Biochemist: A tyrosine stands out among the valines, leucines and isoleucines on this face of the target, a PLAT domain-containing protein from Spirurina.

The target's sequence is MVKSPYFGLGIIDCAYSVVVRTSNKENAGTTANIFVQLTDVEGMQTDKVRLKCSISHRKKFQRGHSDLFLLIEQNPLSKLKSLEVWHEKKGDCKPWLLHSVYIIEHMHHILYQFPCHKWLGDDPDDLVIFSFAKKIMLLRHKNQKD

The starting minibinder is GEEEREGAKADLRVWAAAVKRRIAELEDFLKNNPDADPDDRAQSRELLEKGKIGYVAAQRIINA

A model of the two together, with the target as the first chain:
């Protein structure tokens, strides 16, 4: 991996901040691999990006926590239409109760909110077949301008 | 509308405060541990820079 000269000292080239809120309910957290992909109104998409390092917490996706991630090296899209979130089971990881996701688009300072309030990875049949990530689409965004 | 926008700003203020506290912790770690493991220091500096980016982005929304 090549480090940009800006990662340790300057501005990281990033169009989006992603704030992922795990519900404050018993057993809501997960150690699963979590991926996101954004789609805009013109059908353009980011890569499917794994949410690896939480900036706000040492351990990500714990009950009641909100975790900050940046989507590095993703080209900015037009107006966002949808957010897809995948829970990829790995070993003995647990289902995840996702409360909501906020996405901040940095160039135009737009906030998107994607309420969810759903368990991801809770279906035993999907987990038993050992398929890679199940596509879970959160089709709610808010226009932040009147 | 406006109610949804103000609710989102309120949520962002709470989240931004948490990120600000984390930023302060990372700054304190870097200031007080110049001889710590270079990999730990590099990771802390990267997280600090990313945290500042997120914090500034949130503040711009809050103050709009």
């Amino acid at each position: 991996m090549v480090k940009s000269p800006y990662f340790g000292l300057g501005i990281i080239d990033c169009a989006y901040s992603v704030v992922v809120r795990t519900s404050n309910k018993e057993n809501a957290g997960t150690t699963a691999n979590i991926f996101v992909q954004l789609t805009d109104v013109e059908g353009m998409q980011t890569d499917k990006v794994r949410l690896k390092c939480s900036i706000s917490h040492r351990k990500k996706f714990q009950r009641g926590h909100s975790d900050l991630f940046l989507l590095i090296e993703q080209n900015p899209l037009s107006k966002l239409k949808s957010l897809e979130v995948w829970h990829e089971k790995k070993g003995d990881c647990k289902p995840w109760l996702l409360h909501s996701v906020y996405i901040i688009e940095h160039m135009h300072h737009i906030l998107y909110q994607f309420p969810c309030h759903k368990w991801l990875g809770d279906d035993p049949d999907d987990l038993v077949i050992f398929s890679f990530a199940k596509k879970i689409m959160l089709l709610r965004h808010k226009n932040q301008k009147d | 509308g406006e109610e949804e926008r103000e609710g989102a700003k309120a949520d962002l203020r709470v989240w931004a405060a948490a990120v600000k506290r984390r930023i302060a912790e990372l700054e304190d770690f870097l200031k007080n541990n110049p001889d710590a493991d270079p990999d730990d220091r590099a990771q802390s500096r990267e997280l600090l820079e990313k945290g500042k980016i997120g914090y500034v982005a949130a503040q711009r929304i809050i103050n709009a």

How do they meet?

Structural biologist: Every structure and binding outcome here is a computed prediction, with nothing measured. That tyrosine, the target's Tyr102, meets the binder's first helix, whose Trp15 lies against the target's Val19, Ser66 and Leu68. The second helix covers the target's Ile55, Leu70, Ile104 and His109.

Biochemist: The starting design is our baseline, and the first step swaps K50V and R60Y into it. In helix two, Lys50 lies against the target's Ile12, Ile55 and Leu70, and Arg60 against its His109. Is predicted binding impaired?

Structural biologist: Yes, severely. No reliable pose emerges. Long, flexible side chains may suit these spots better than a short branch or a ring, but either swap could be responsible.

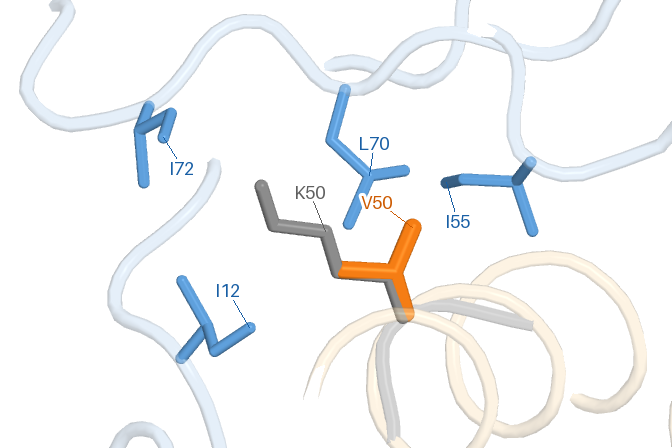
K50V laid onto the earlier pose near the target's Ile12, Ile55 and Leu70, with the old side chain gray, the new one orange and target residues blue. The close-ups each come from a single predicted structure, whose polar contacts are dashed; the description keeps to bonds found in a majority of the models.

Biochemist: Next come E4A and I53Y. Glu4, in helix one, has no stable partner, while Ile53, in helix two, touches the target's Ile12 and Leu70. Is modelled binding unchanged?

Structural biologist: No, it goes down. Ala4 grazes the target's Ile136, and Tyr53 reaches its Pro5, Tyr6, Cys14, Leu70 and His106. But Lys50 loses the target's Ile12 and Arg60 its His109, so the ring may gain partners at its neighbors' expense.

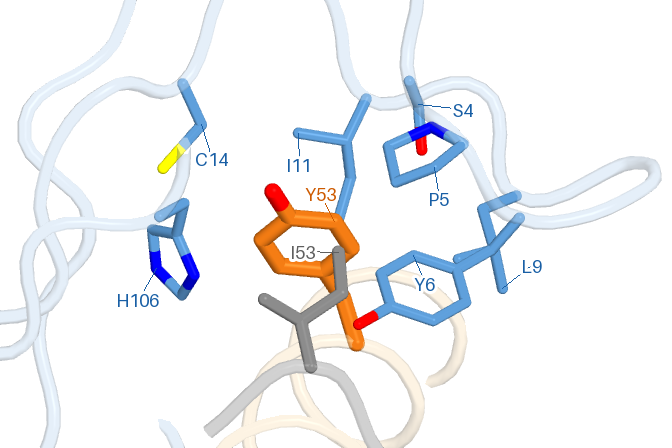
I53Y with the target's Pro5, Tyr6, Cys14 and His106.

Biochemist: Take D11S with L12M, both in helix one. Asp11 hydrogen-bonds to the target's Tyr102, and Leu12 rests on its Leu111. Is this variant expected to bind less well?

Structural biologist: Yes, less well, and its placement is uncertain. Serine may be too short to reach the tyrosine, and methionine is floppier than leucine. The pair doesn't separate those effects.

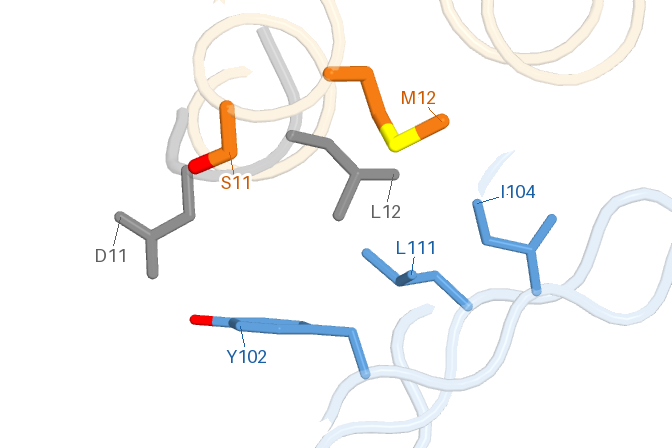
L12M and D11S with the target's Tyr102, Ile104 and Leu111.

Biochemist: D11Q changes that same hydrogen-bonding aspartate, alongside R22L. Arg22, in helix one, lies on the target's Ser56, near its likewise positive Arg58. Is recognition compromised in the prediction?

Structural biologist: Yes, badly, leaving no dependable pose. Removing a repulsion sounds helpful, but leucine may suit that polar loop poorly, or the loss of Asp11 may dominate.

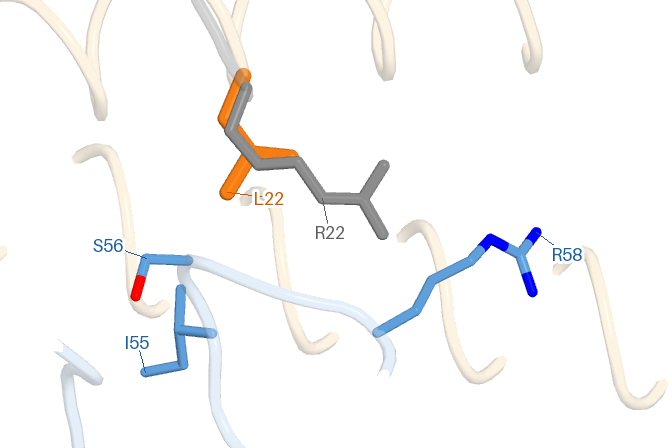
R22L laid onto the earlier pose near the target's Ile55, Ser56 and Arg58.

Biochemist: In helix two, Arg45 grazes the target's Leu9 and Glu49 rests against it. Does a variant with R45K and E49Q outperform the baseline in predicted binding?

Structural biologist: No, it is on par, so the baseline stays. Neither new residue keeps a steady partner, while Lys50 picks up the target's Ile72. The Leu9 contacts look dispensable.

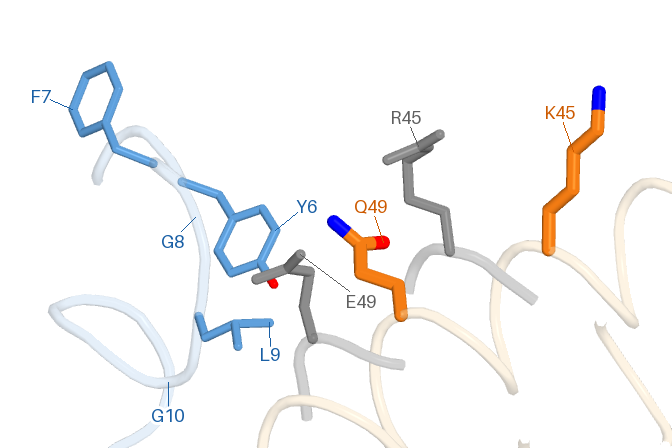
E49Q and R45K beside the target's Tyr6, Phe7 and Leu9.

Biochemist: Now D11Y and A57Y. Asp11 has its bond to the target's Tyr102, and Ala57, in helix two, sits against its Ile104. Do they impair modelled binding?

Structural biologist: Yes, greatly, and no convincing arrangement is found. A ring may not fit where alanine sat, though the aspartate is lost too.

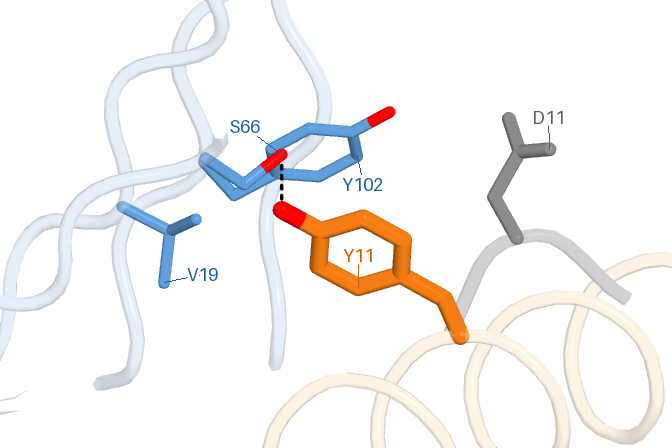
D11Y with the target's Val19, Ser66 and Tyr102.

Biochemist: What about A18I with E49A? Ala18, in helix one, has no steady partner, and Glu49 touches the target's Leu9. Is predicted binding left unchanged?

Structural biologist: No, it goes up, making this the new baseline. Ile18 reaches the target's Ser56 and His57, Ala49 has no lasting contact, and Arg60 gains a hydrogen bond to the target's His109. Isoleucine plausibly fills space beside the loop, and alanine favors a helix, but neither earns the credit alone.

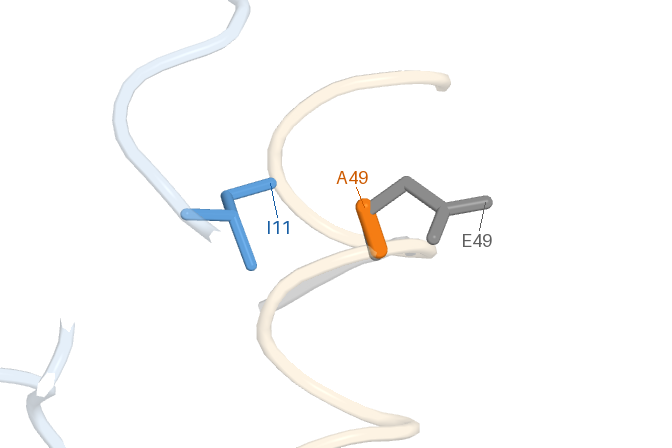
E49A near the target's Ile11, with the old binder laid onto the new pose.

Biochemist: On that baseline, consider R5M and K50D. Arg5, in helix one, touches the target's Ile136, and Lys50 its Ile55 and Leu70. Is weaker binding predicted?

Structural biologist: Yes, weaker. Met5 meets the target's Met137 instead, and Asp50 keeps both partners. However, Arg60 loses its hydrogen bond, Ala57 leaves the target's Ile104, and Lys9 leaves its Met137. A short carboxylate probably suits a greasy patch less than lysine's hydrocarbon stem does, though Met5 may contribute.

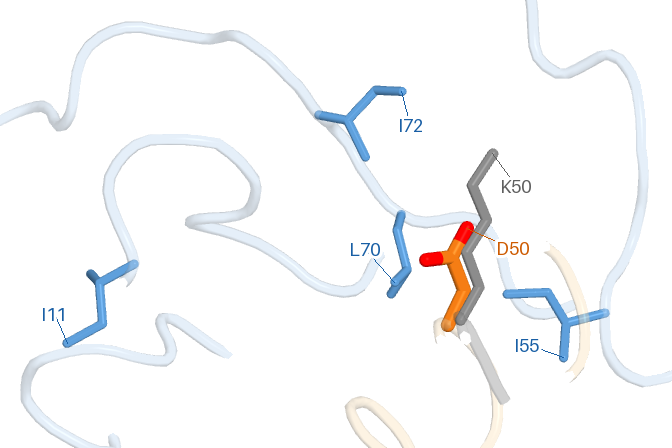
K50D with the target's Ile55, Leu70 and Ile72.

Biochemist: Then K9P and G51N. Lys9, in helix one, touches the target's Met137, and Gly51, in helix two, just brushes its Ile55. Is modelled recognition compromised?

Structural biologist: Yes, heavily, with no trustworthy pose. Proline lacks the backbone hydrogen a helix needs, and asparagine could crowd the target's Ile55. Either might be enough.

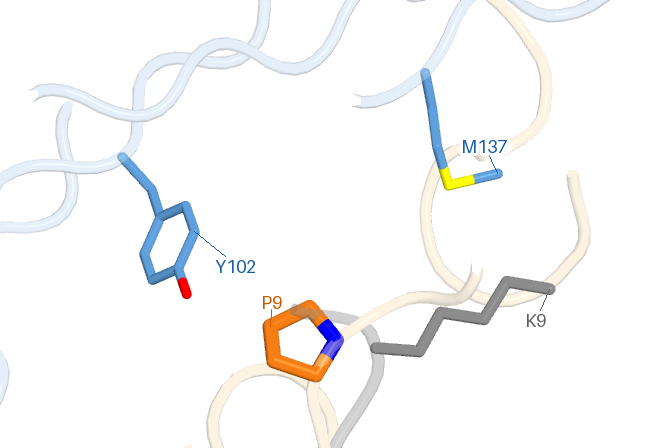
K9P laid onto the earlier pose near the target's Tyr102 and Met137.

Biochemist: G54V comes alone. Gly54, in helix two, only skims the target's Ser17, Leu68 and Leu70. Is it fair to say this variant outperforms the baseline in predicted binding?

Structural biologist: It is, by a wide margin, and it becomes the baseline. Val54 settles against the target's Ser17 and Leu70, probably filling a hollow that glycine left over the strands. The pose shifts too. The binder's Leu12 gains the target's Ile104 and the binder's Val19 gains its Ile55, while Asp11 gives up its bond to Tyr102. That bond is evidently dispensable in this pose.

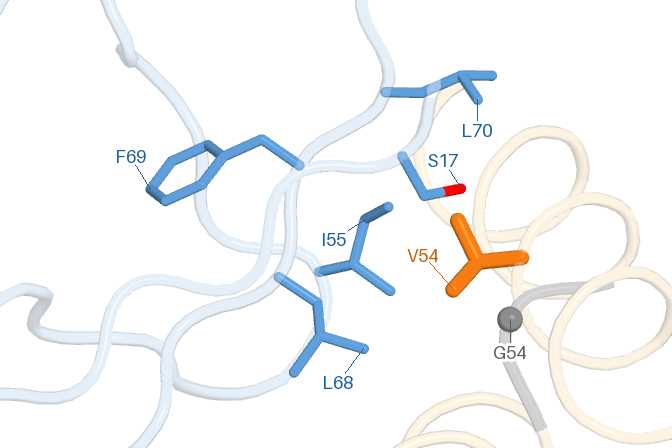
G54V with the target's Ser17, Leu68 and Leu70.

Biochemist: Next is I18P. Ile18 now rests on the target's Ser56. Does the swap impair predicted binding?

Structural biologist: Yes, sharply. Pro18 still touches the target's Ser56 and adds its His57, but Trp15 loses the target's Leu68 and Leu12 its Ile104. Proline probably distorts helix one, unsettling its hydrophobic contacts.

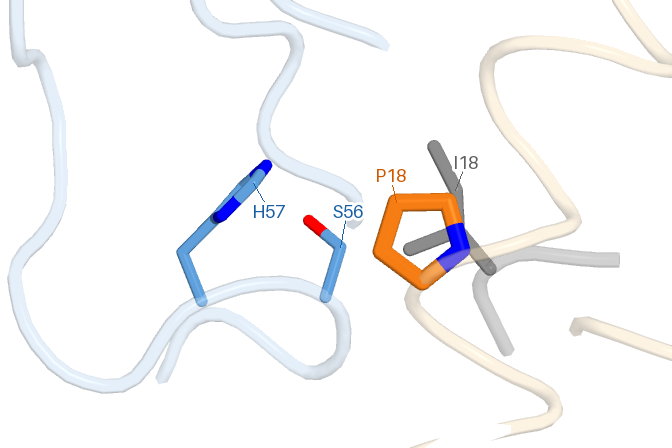
I18P with the target's Ser56 and His57.

Biochemist: Suppose I18P comes with L12M. In the baseline, Ile18 touches the target's Ser56, and Leu12 its Ile104 and Leu111. Does modelled binding stay the same?

Structural biologist: No, it falls a long way. Met12 keeps only the target's Leu111, and Pro18 again meets its Ser56 and His57. Proline alone already cost heavily, and methionine offers no rescue.

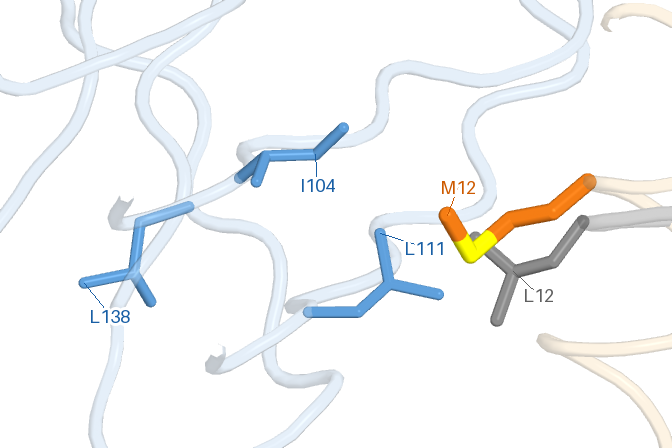
L12M with the target's Ile104, Leu111 and Leu138.

Biochemist: How about L26W? Leu26, late in helix one, has no steady target contact. Is the variant expected to bind less well?

Structural biologist: No, about as well, and the baseline stays. Trp26 reaches the target's Ile55, and Asp11 forms a salt bridge with its Arg21. But the binder's Leu47 loses Ile55, so the ring may mostly replace existing packing.

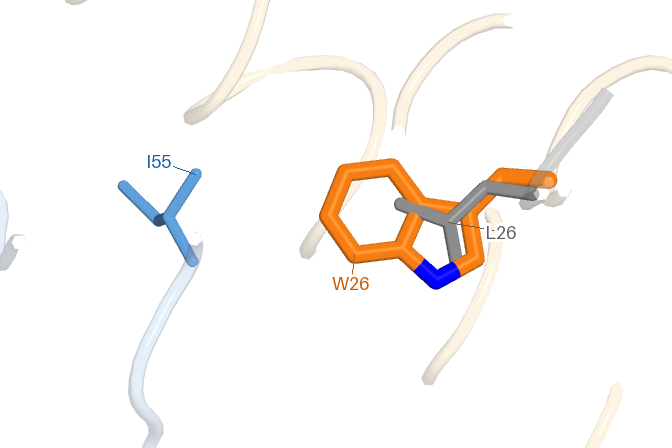
L26W with the target's Ile55.

Biochemist: And L12M by itself, where leucine lies on the target's Ile104 and Leu111? Does predicted recognition suffer?

Structural biologist: Yes, it does. Met12 keeps both partners, so the contacts don't explain the drop. Perhaps branched leucine fits more snugly, with less flexibility to lose.

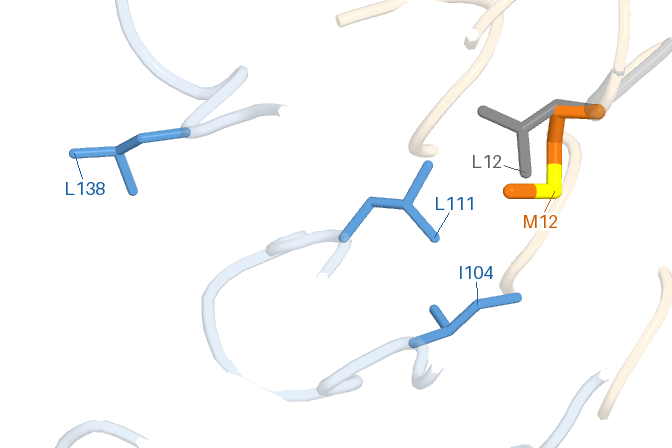
L12M with the target's Ile104, Leu111 and Leu138.

Biochemist: Combine L12M, at that same hydrophobic pair, with L26W, where leucine has no steady partner. Does that beat the baseline in modelled binding?

Structural biologist: No, it is on par and isn't kept. Met12 holds both contacts, and Trp26 again takes the target's Ile55 from Leu47. Asp11 and Glu25 form salt bridges with the target's Arg21 and Arg58, respectively. Tryptophan seems to offset methionine's cost, perhaps through those bridges, so the effects don't simply add.

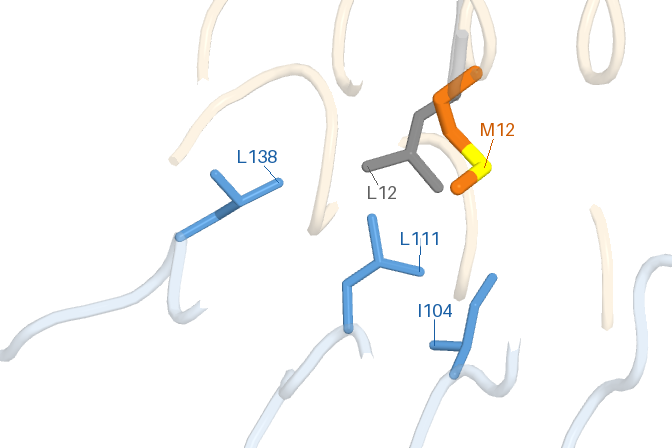
L12M, in the variant with L26W, beside the target's Ile104 and Leu111.

Biochemist: Now R22F and I61S. Arg22 hydrogen-bonds to the backbone of the target's Ile55 and lies on its Ser56, still near Arg58. Ile61, late in helix two, touches the target's His109. Is predicted binding impaired?

Structural biologist: Yes, drastically, and the pose becomes unreliable. Phenylalanine's side chain cannot make that bond, and serine offers little to pack with. Both swaps that remove Arg22 fare badly, though each has a companion.

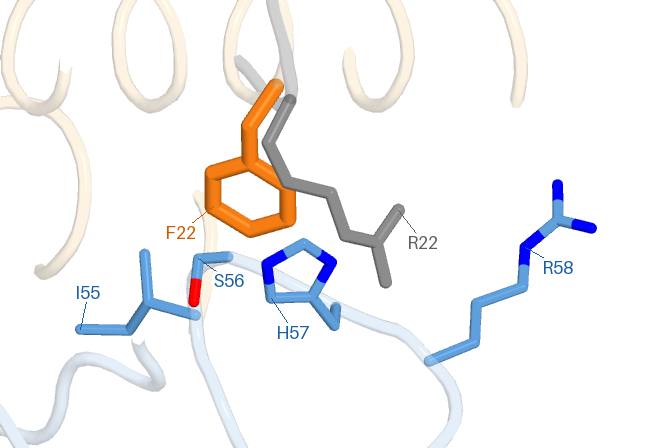
R22F laid onto the earlier pose near the target's Ile55, Ser56 and Arg58.

Biochemist: Take D11E with K50Y. Asp11 now merely brushes the target's Arg21 and Tyr102, while Lys50 lies against its Tyr6, Ile55 and Leu70. Is modelled binding unchanged?

Structural biologist: No, it declines. Glu11 makes a salt bridge with the target's Arg21, and Tyr50 touches its Ile12, Ile55, Leu70 and Ile72, but no longer Tyr6. These contacts look attractive and don't account for the decline. Lysine's slender flexibility may matter, which would also fit the valine and aspartate results.

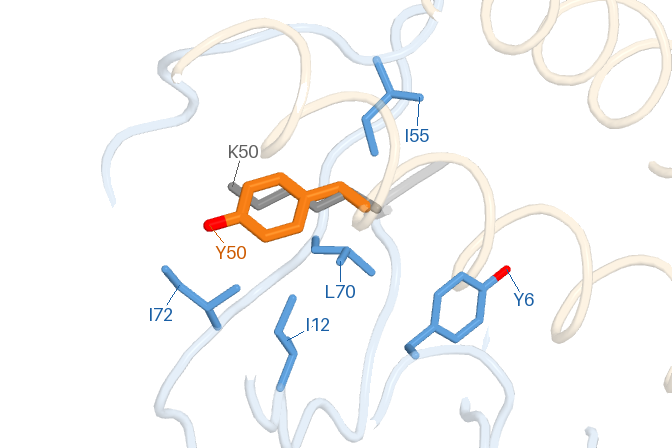
K50Y with the target's Tyr6, Ile12, Ile55, Leu70 and Ile72.

Biochemist: Then D11N and E46D. Asp11 has those glancing contacts with the target's Arg21 and Tyr102, and Glu46, in helix two, has no steady partner. Is this variant predicted to bind less well?

Structural biologist: Yes, less well. Asn11 grazes only the target's Tyr102, and Asp46 its Tyr6. The contacts explain little. Losing charge near the target's Arg21 could matter, as could aspartate's poorer helix propensity.

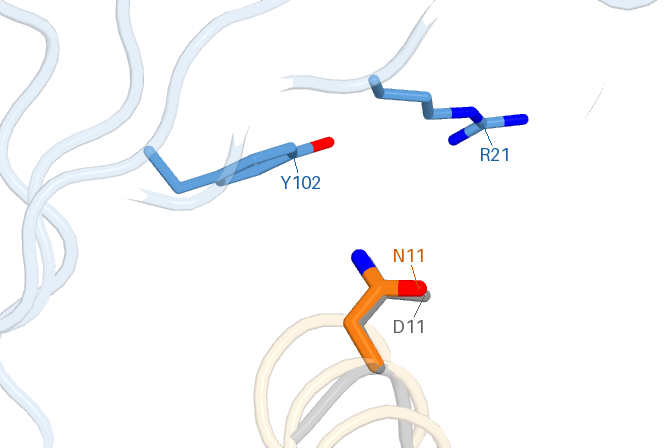
D11N with the target's Arg21 and Tyr102.

Biochemist: Which design comes out best overall?

Structural biologist: The one carrying A18I, E49A and G54V. It is predicted to bind far better than the start, with a confidently modelled interface.

Its sequence is GEEEREGAKADLRVWAAIVKRRIAELEDFLKNNPDADPDDRAQSRELLAKGKIVYVAAQRIINA

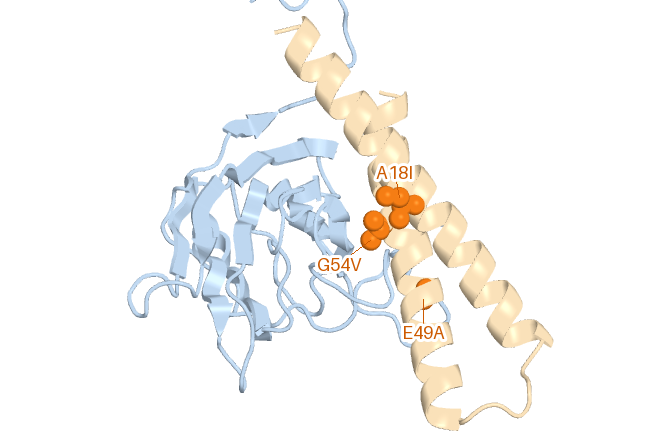
The final complex, with the target pale blue, the binder pale orange and side chains that differ from the start as orange spheres.

Biochemist: So what does this target want from a binder?

Structural biologist: The predictions favor close hydrophobic packing over its strands. The clearest gain is a compact, branched side chain at binder position 54, against the target's Ser17 and Leu70. Leucine is favored at 12, on the target's Ile104 and Leu111. Trp15, never swapped, covers the target's Val19, Leu68 and Tyr102 and hydrogen-bonds to its Ser66.

Around that core, they favor isoleucine at 18 together with alanine at 49. Less certainly, since these changed only in pairs, they favor keeping Arg22 for its bond to the target's backbone, Lys50 for its long stem, Asp11, Ile53, a small residue at 57, and Arg60 and Ile61 against the target's His109. They disfavor proline within helix one, and no variant adding an aromatic ring beats its baseline, even when the ring gains contacts.